Designing a nanobody against EthD

The target was EthD, an ethyl tert-butyl ether degradation protein from Pseudomonadota, or possibly one domain of it. Its site combined helices, strands and a loop into a largely nonpolar surface with a few charged residues. All structures and outcomes here were computed, and no affinity was measured.

Target sequence: MEKIATGATHDDPTVTFYVIYTGGPDARFDRNWYVDHHLPLVMKSWSKYGLESVAALFRSGEQNGTQVICECNFRDMAAVHAAFDSPEAAAVMADVIHFTELMPQRLRVVPI

Starting nanobody, numbered sequentially along its chain: EVQLVESGGGLVQAGGSLRLSCVASGITVETRLLAWYRQPPGNERDWVATIFKDDTRYADSVKGRFTVSRDNAKNTLYLQMNSLEPEDTATYYCWDWQRDIWGQGTLVTVSS

A model of the two together, with the target as the first chain:
């Protein structure tokens, strides 16, 4: 068999989401607000639904394209749905205007 | 269970106007981050506009010409497109960020 089964975990697979902000290098993105206010708000809002961690990655250089990536790790897909449908989601989404005009794009990844 | 259904596409002359509708079921548009995307023939989907509560955002290519809005009583998202140009030719999709659900699309063709 060329592919190894991943039956080593005894839990549901964790879910990694990326929230990606794409635009020009001069597009407004307030890094201090994002790190100091937005990410703590996200953790506070969604940890009870199964959000385990968030991390921000900022593009080096001056190229168009992906400027900011947020890696969000959830316990499972049910946790993602519970968080995104939660009453707290409104405050998280309303906070976007405080740091950027860029459209947050989402990307779910599936580990091998 | 969540469905988004676009309508209102068609053939229009350059300089003309068109209004697209996206009727939602299984969600309430008032509580969602909703967006319009478009896919020109042979190209990737491009972001057009986003609405969340009173916050509306637009791609630079459509600012001043397109207006996104919603009617909460009809559970419907709208895209008003004015001063249409041939480069606006695309299939237009509505999208619910929270569930990653797309509509089927409605084709807009702008002839010169």
């Amino acid at each position: 068999m060329e592919k190894i089964a991943t039956g080593a975990t005894h839990d549901d697979p964790t879910v990694t989401f990326y929230v990606i902000y794409t635009g020009g290098p001069d597009a407004r993105f307030d890094r201090n607000w994002y790190v100091d206010h937005h990410l703590p708000l996200v953790m506070k809002s969604w940890s009870k639904y199964g959000l385990e961690s968030v991390a921000a990655l900022f593009r080096s250089g001056e190229q168009n394209g992906t400027q900011v990536i947020c890696e969000c790790n959830f316990r499972d897909m049910a946790a993602v749905h519970a968080a995104f449908d939660s009453p707290e989601a409104a405050a998280v989404m309303a906070d976007v205007i405080h740091f950027t005009e860029l459209m947050p794009q989402r990307l779910r990844v599936v580990p091998i | 269970e969540v469905q988004l259904v676009e309508s209102g596409g068609g053939l229009v002359q350059a300089g003309g106007s068109l209004r697209l509708s996206c009727v939602a079921s299984g969600i309430t548009v008032e509580t969602r981050l909703l967006a319009w995307y478009r896919q020109p023939p042979g190209n990737e989907r491009d972001w057009v506009a986003t609405i969340f509560k009173d916050d509306t955002r637009y791609a630079d290519s459509v600012k001043g010409r397109f207006t996104v809005s919603r009617d909460n009583a009809k559970n419907t998202l709208y895209l008003q497109m004015n001063s249409l140009e041939p480069e606006d030719t695309a299939t237009y999709y509505c999208w619910d960020w929270q569930r990653d659900i797309w509509g089927q699309g409605t084709l807009v063709t702008v002839s010169s």

In the starting model, binder Trp97 in CDR3 lay against target Val19, Phe84, Met93 and Arg106, with CDR1 and CDR2 also touching the site. Each variant was compared with the parent sequence, meaning the best design so far.

The first variant changed binder Leu33 to Tyr in CDR1 and Asp55 to Gly in CDR2. The leucine had rested on target Met103, while the aspartate grazed Ile97. The predicted gain was large, and both mutations were kept. Tyr33 reached target Met93 and Pro104, whereas Gly55 made no steady contact. The ring probably covered this nonpolar patch better, although neither mutation was tested alone.

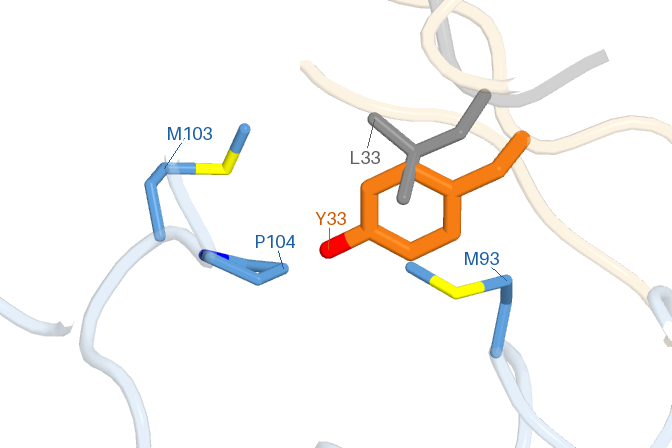
Leu33 to Tyr, with the old side chain gray, the new one orange, and target Met93, Met103 and Pro104 blue. Dashes in these pictures mark polar contacts in a single prediction; only those that persist from model to model count as bonds in the text.

Binder Arg57 to Asn altered a CDR2 residue that touched target Ile97 and Glu101 and hydrogen-bonded to the latter's backbone. It ranked far worse. Asparagine kept the hydrogen bond but lost Ile97, suggesting that reach mattered here.

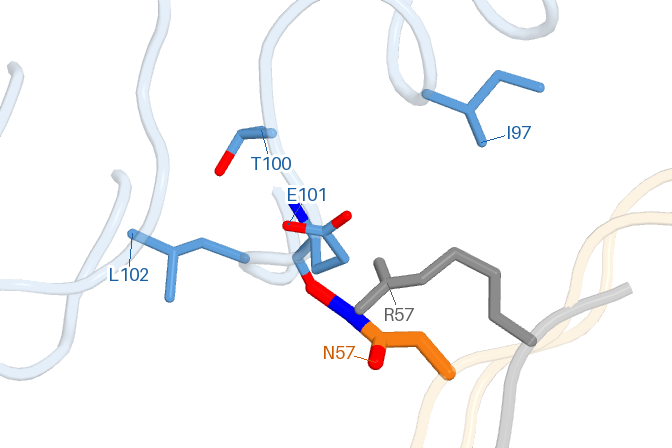
Arg57 to Asn beside target Ile97 and Glu101.

In CDR2, binder Phe52 to Arg replaced a ring lying on target Ala94 and Ile97. The calculation strongly disfavored it and found no reliable pose. A charge was probably ill suited to these nonpolar neighbors.

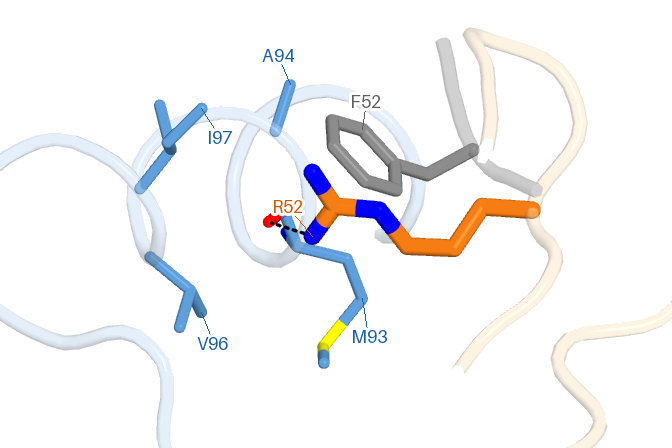
Phe52 to Arg beside target Ala94 and Ile97.

Binder Phe52 to Trp enlarged that same ring. The ranking was essentially unchanged, and the parent sequence kept phenylalanine. Tryptophan touched the same two target residues, so its extra bulk apparently added little.

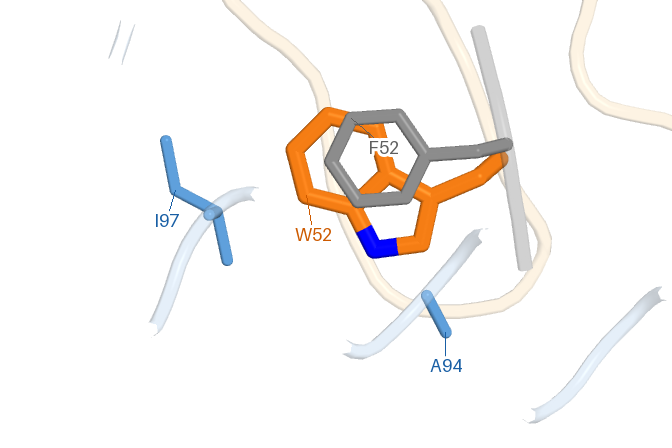
Phe52 to Trp beside target Ala94 and Ile97.

Binder Tyr33 to His changed the ring resting on target Met93 and Pro104. This brought a large predicted loss, with no dependable placement of the nanobody. Histidine may have been too small or too polar.

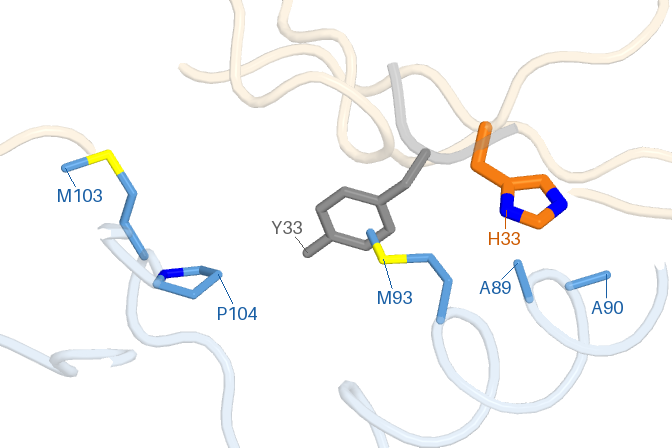
Tyr33 to His near target Met93, Met103 and Pro104.

The next variant paired binder Thr31 to Asn with Tyr33 to Asn in CDR1. The threonine had brushed target Ala90, and the tyrosine had covered Met93 and Pro104. The pair ranked far worse and gave no convincing complex. Losing the ring was a plausible cause, though the effects were not separated.

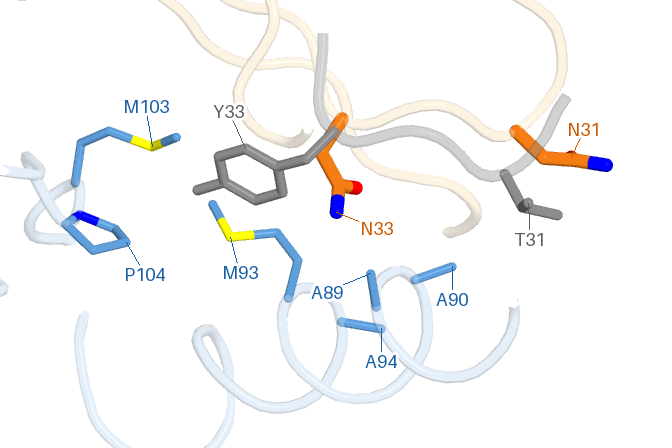
Thr31 to Asn and Tyr33 to Asn near target Ala90, Met93 and Pro104.

Binder Lys53 to Leu in CDR2 came with Trp95 to Met in CDR3. The lysine had contacted target Ala90, while the tryptophan only skimmed Met103 and Pro104. The combination was predicted to be very damaging, and its pose was uncertain. Those modest contacts did not explain so large a loss.

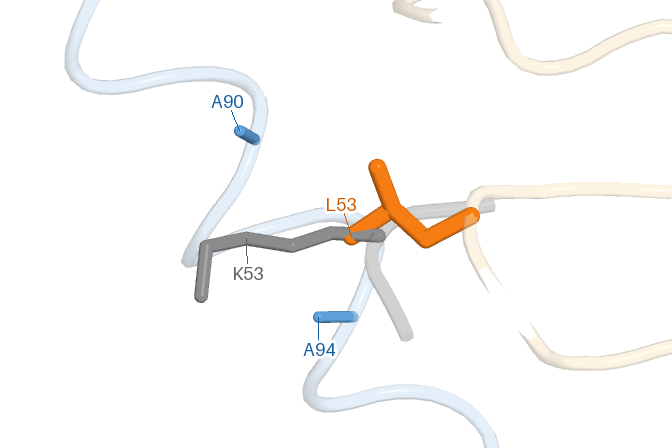
Lys53 to Leu near target Ala90 and Ala94.

Binder Tyr33 to Leu and Arg99 to Gly replaced the ring on target Met93 and Pro104 and a CDR3 salt bridge partner of target Asp85. The modelled interaction became much weaker. Leucine touched target Met93 and Met103 but missed Pro104, and glycine could not form the bridge. Either loss could have contributed.

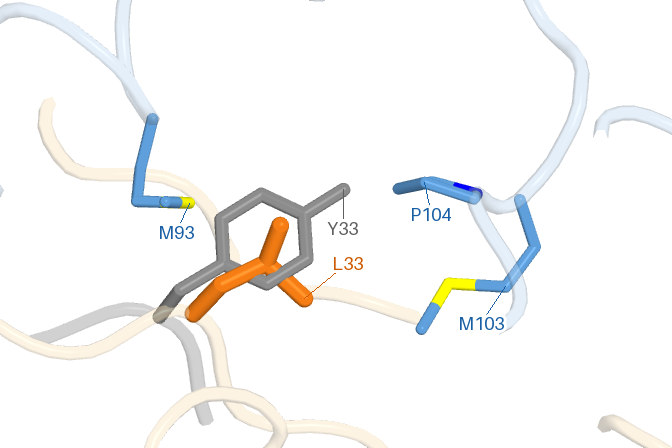
Tyr33 to Leu beside target Met93, Met103 and Pro104.

Binder Arg57 to Met returned to the residue spanning target Ile97 and Glu101. It ranked better and entered the parent sequence. Methionine kept both contacts without the backbone hydrogen bond, and binder Lys63 gained a salt bridge to target Glu101. Together with the asparagine result, this suggested that nonpolar reach mattered more than that hydrogen bond.

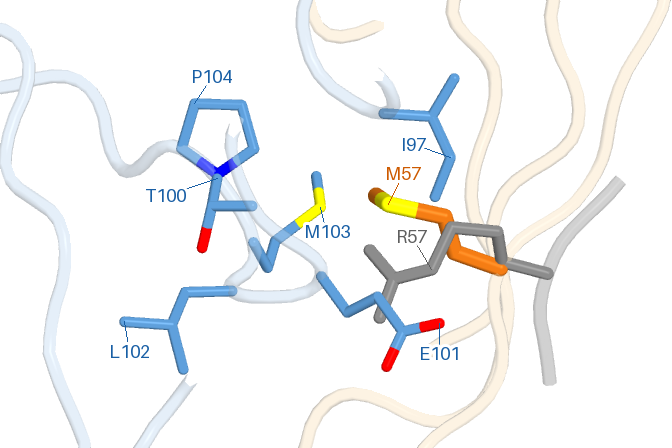
Arg57 to Met beside target Ile97, Glu101 and Met103.

Next came binder Lys53 to Met and, in CDR3, Gln98 to Phe. The lysine now only grazed target Ala90 and Ala94, while the glutamine touched Phe84 and hydrogen-bonded to its backbone. The calculation favored the pair, and both were carried forward. Met53 lay across target Ala90, Ala91 and Ala94. Phe98 met target Trp46, Phe84, Ala89 and Met93, keeping a backbone hydrogen bond to Arg106. Broader nonpolar packing apparently outweighed the loss of salt bridges from binder Arg32 and Lys63, but neither mutation could be credited alone.

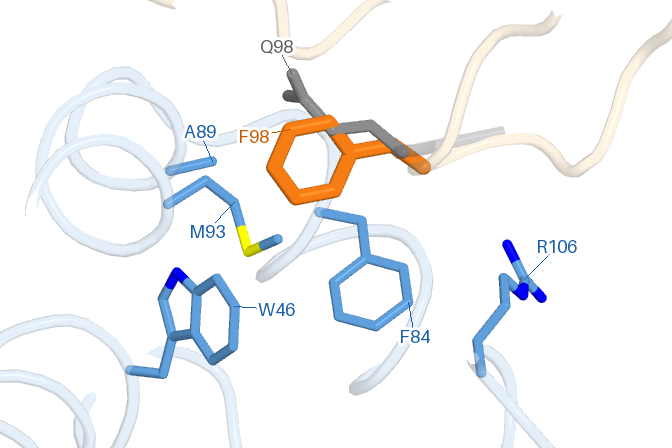
Gln98 to Phe among target Trp46, Phe84, Ala89, Met93 and Arg106.

Binder Phe52 to His and Asp100 to Ser altered the ring on target Ala94 and Ile97 and a CDR3 contact with target Arg106. A large predicted loss followed. Both replacements kept those partners, so contacts alone did not explain it. A more polar ring, or less negative charge beside the arginine, might have been responsible.

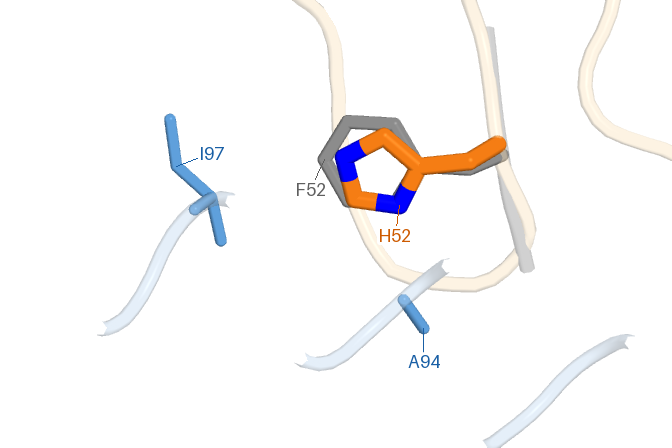
Phe52 to His beside target Ala94 and Ile97.

Binder Tyr33 to Phe was combined with Met53 to Leu. The tyrosine had touched target Met93, Met103 and Pro104, and the methionine the helical alanines. The pair was predicted to be tolerated, ranking about level, and was not adopted. Phe33 kept the same partners, suggesting that the hydroxyl was dispensable. Leu53 reached only target Ala90, perhaps offset by contacts gained elsewhere.

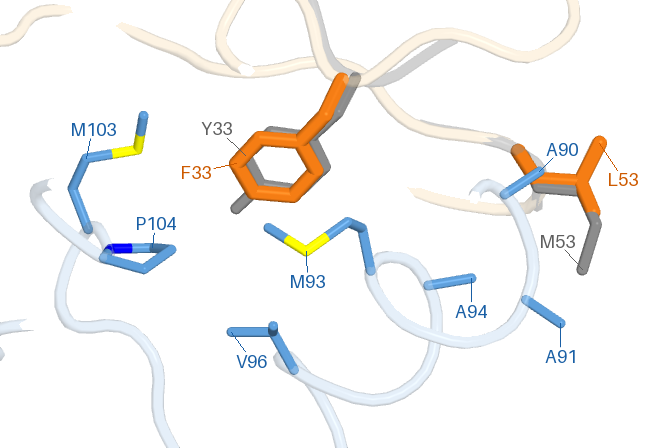
Tyr33 to Phe and Met53 to Leu near target Ala90, Met93, Met103 and Pro104.

Binder Phe98 to Arg and Asp100 to Tyr changed the ring beside target Trp46 and Phe84 and the acid beside Arg106. This variant ranked far worse and could not be placed reliably. Positive charge in a nonpolar patch near a target arginine was one possible cause, and loss of the acid another.

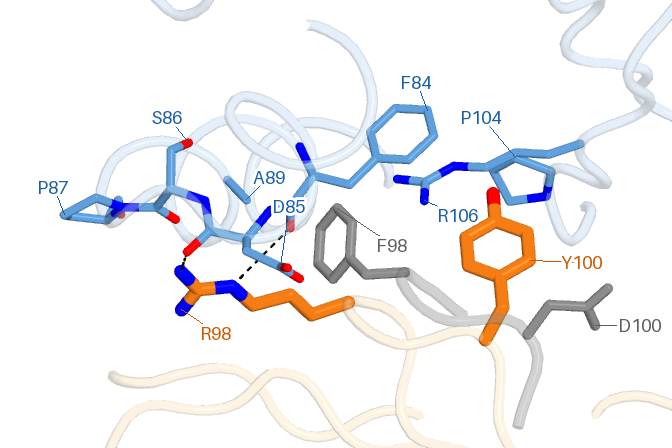
Phe98 to Arg and Asp100 to Tyr near target Phe84, Asp85 and Arg106.

Binder Tyr33 to Gly and Phe98 to Asp replaced two rings that both touched target Met93. The calculation heavily disfavored this variant, leaving its pose unresolved. Nonpolar packing probably suffered at both positions.

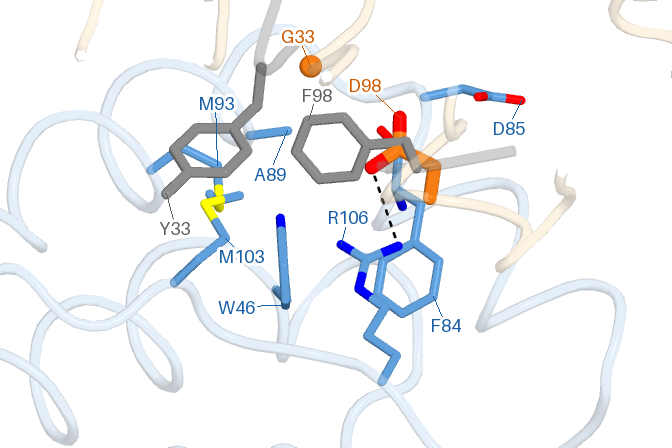
Tyr33 to Gly and Phe98 to Asp near target Trp46, Phe84, Met93 and Met103.

Binder Trp97 to Met and Phe98 to Tyr altered neighbors sharing target Phe84 and Met93. The tryptophan also reached target Phe17 and Val19 and hydrogen-bonded to the Pro104 backbone. The predicted loss was large, and no trustworthy pose emerged. Methionine's lack of a ring and a side-chain hydrogen-bond donor may have mattered, as may tyrosine's added hydroxyl.

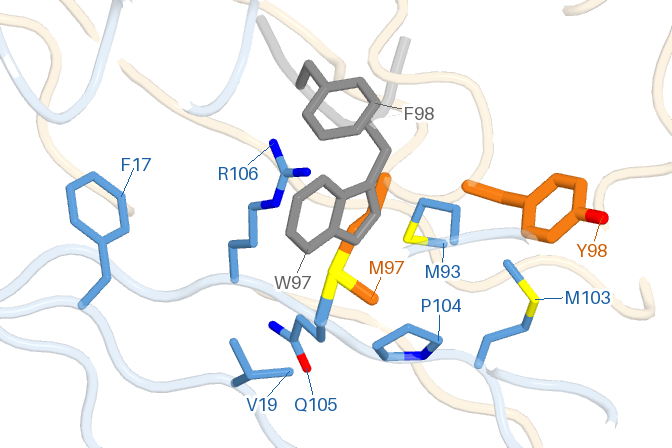
Trp97 to Met and Phe98 to Tyr near target Phe17, Val19, Met93 and Pro104.

Binder Phe98 to Asp was then made alone, replacing the ring among target Trp46, Phe84, Ala89 and Met93. It ranked far worse, without a credible complex. This mutation thus sufficed for a large predicted loss, probably because a short, charged side chain could not substitute for aromatic packing.

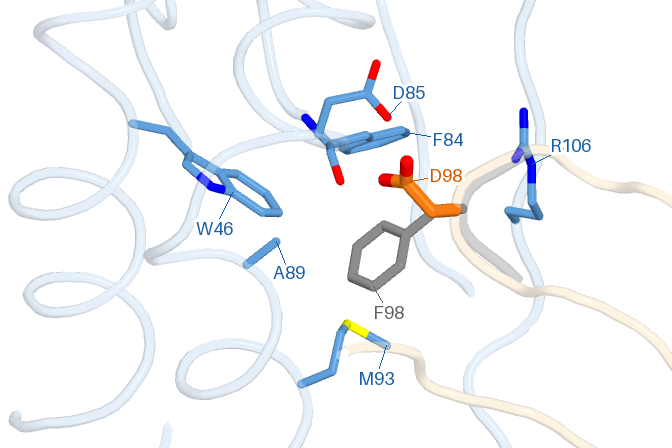
Phe98 to Asp, overlaid on the parent's pose, near target Trp46, Phe84 and Met93.

Binder Asp54 to Glu lengthened a CDR2 residue that lightly touched target Ala94. The modelled interaction weakened. Glutamate found no steady partner, and binder Met53 lost target Ala91 and Ala94, suggesting that the mutation disturbed its neighbor's packing.

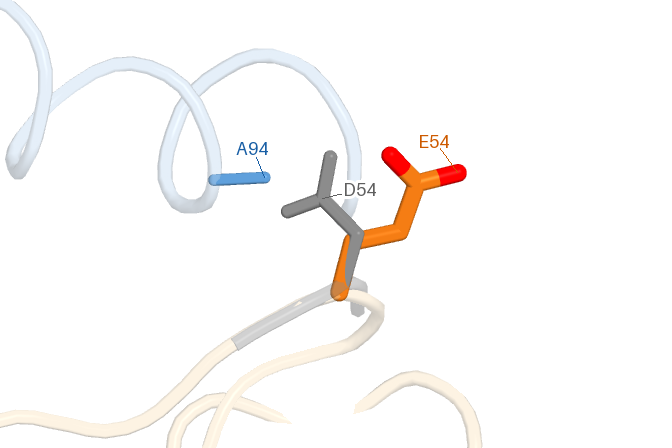
Asp54 to Glu near target Ala94.

Binder Tyr33 to Asp and Asp100 to Ser changed the ring over target Met93, Met103 and Pro104 and the acid beside Arg106. The pair was predicted to be severely damaging, with no well-defined pose. A charge on that nonpolar patch was a likely cause, though the serine may have contributed.

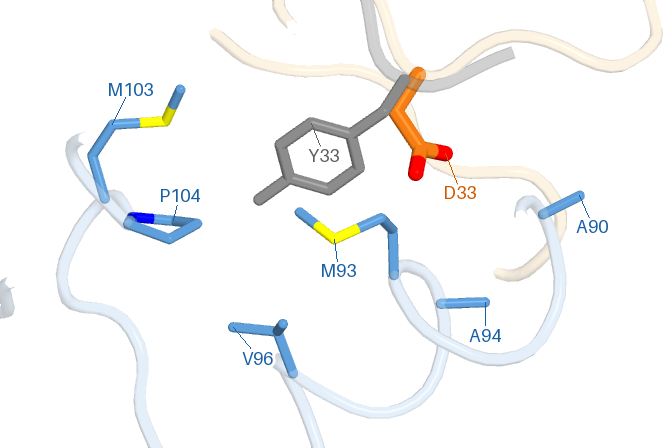
Tyr33 to Asp, overlaid on the parent's pose, near target Met93, Met103 and Pro104.

The best design carried Leu33 to Tyr, Lys53 to Met, Asp55 to Gly, Arg57 to Met and Gln98 to Phe. It ranked far better than the start and had a confidently predicted interface.

Final sequence: EVQLVESGGGLVQAGGSLRLSCVASGITVETRYLAWYRQPPGNERDWVATIFMDGTMYADSVKGRFTVSRDNAKNTLYLQMNSLEPEDTATYYCWDWFRDIWGQGTLVTVSS

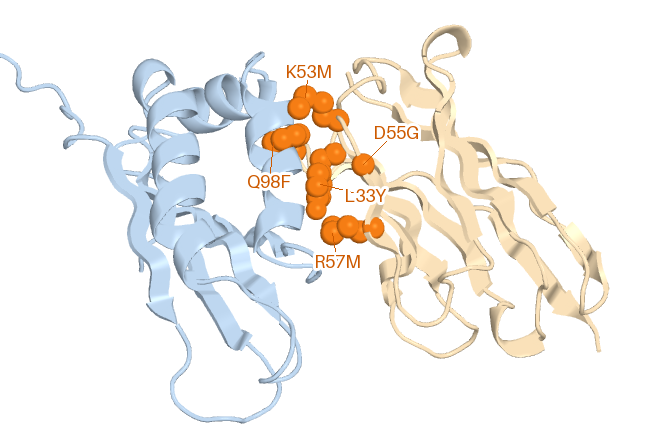
The final complex, with the target pale blue, the binder pale orange and the mutated side chains as orange spheres.

Overall, the predictions favored an aromatic core of binder Tyr33, Trp97 and Phe98 around target Met93, with phenylalanine apparently acceptable at position 33. In CDR2 they favored phenylalanine or tryptophan at 52, a nonpolar side chain at 53 facing the target's alanines, and methionine at 57 reaching target Ile97. The best design also retained binder Trp95 against target Met103, and binder Arg99 and Asp100 beside the oppositely charged target Asp85 and Arg106. The calculation disfavored variants with small, polar or charged replacements for the interface rings, though many carried a second mutation, as well as asparagine at binder position 57 and glutamate at 54.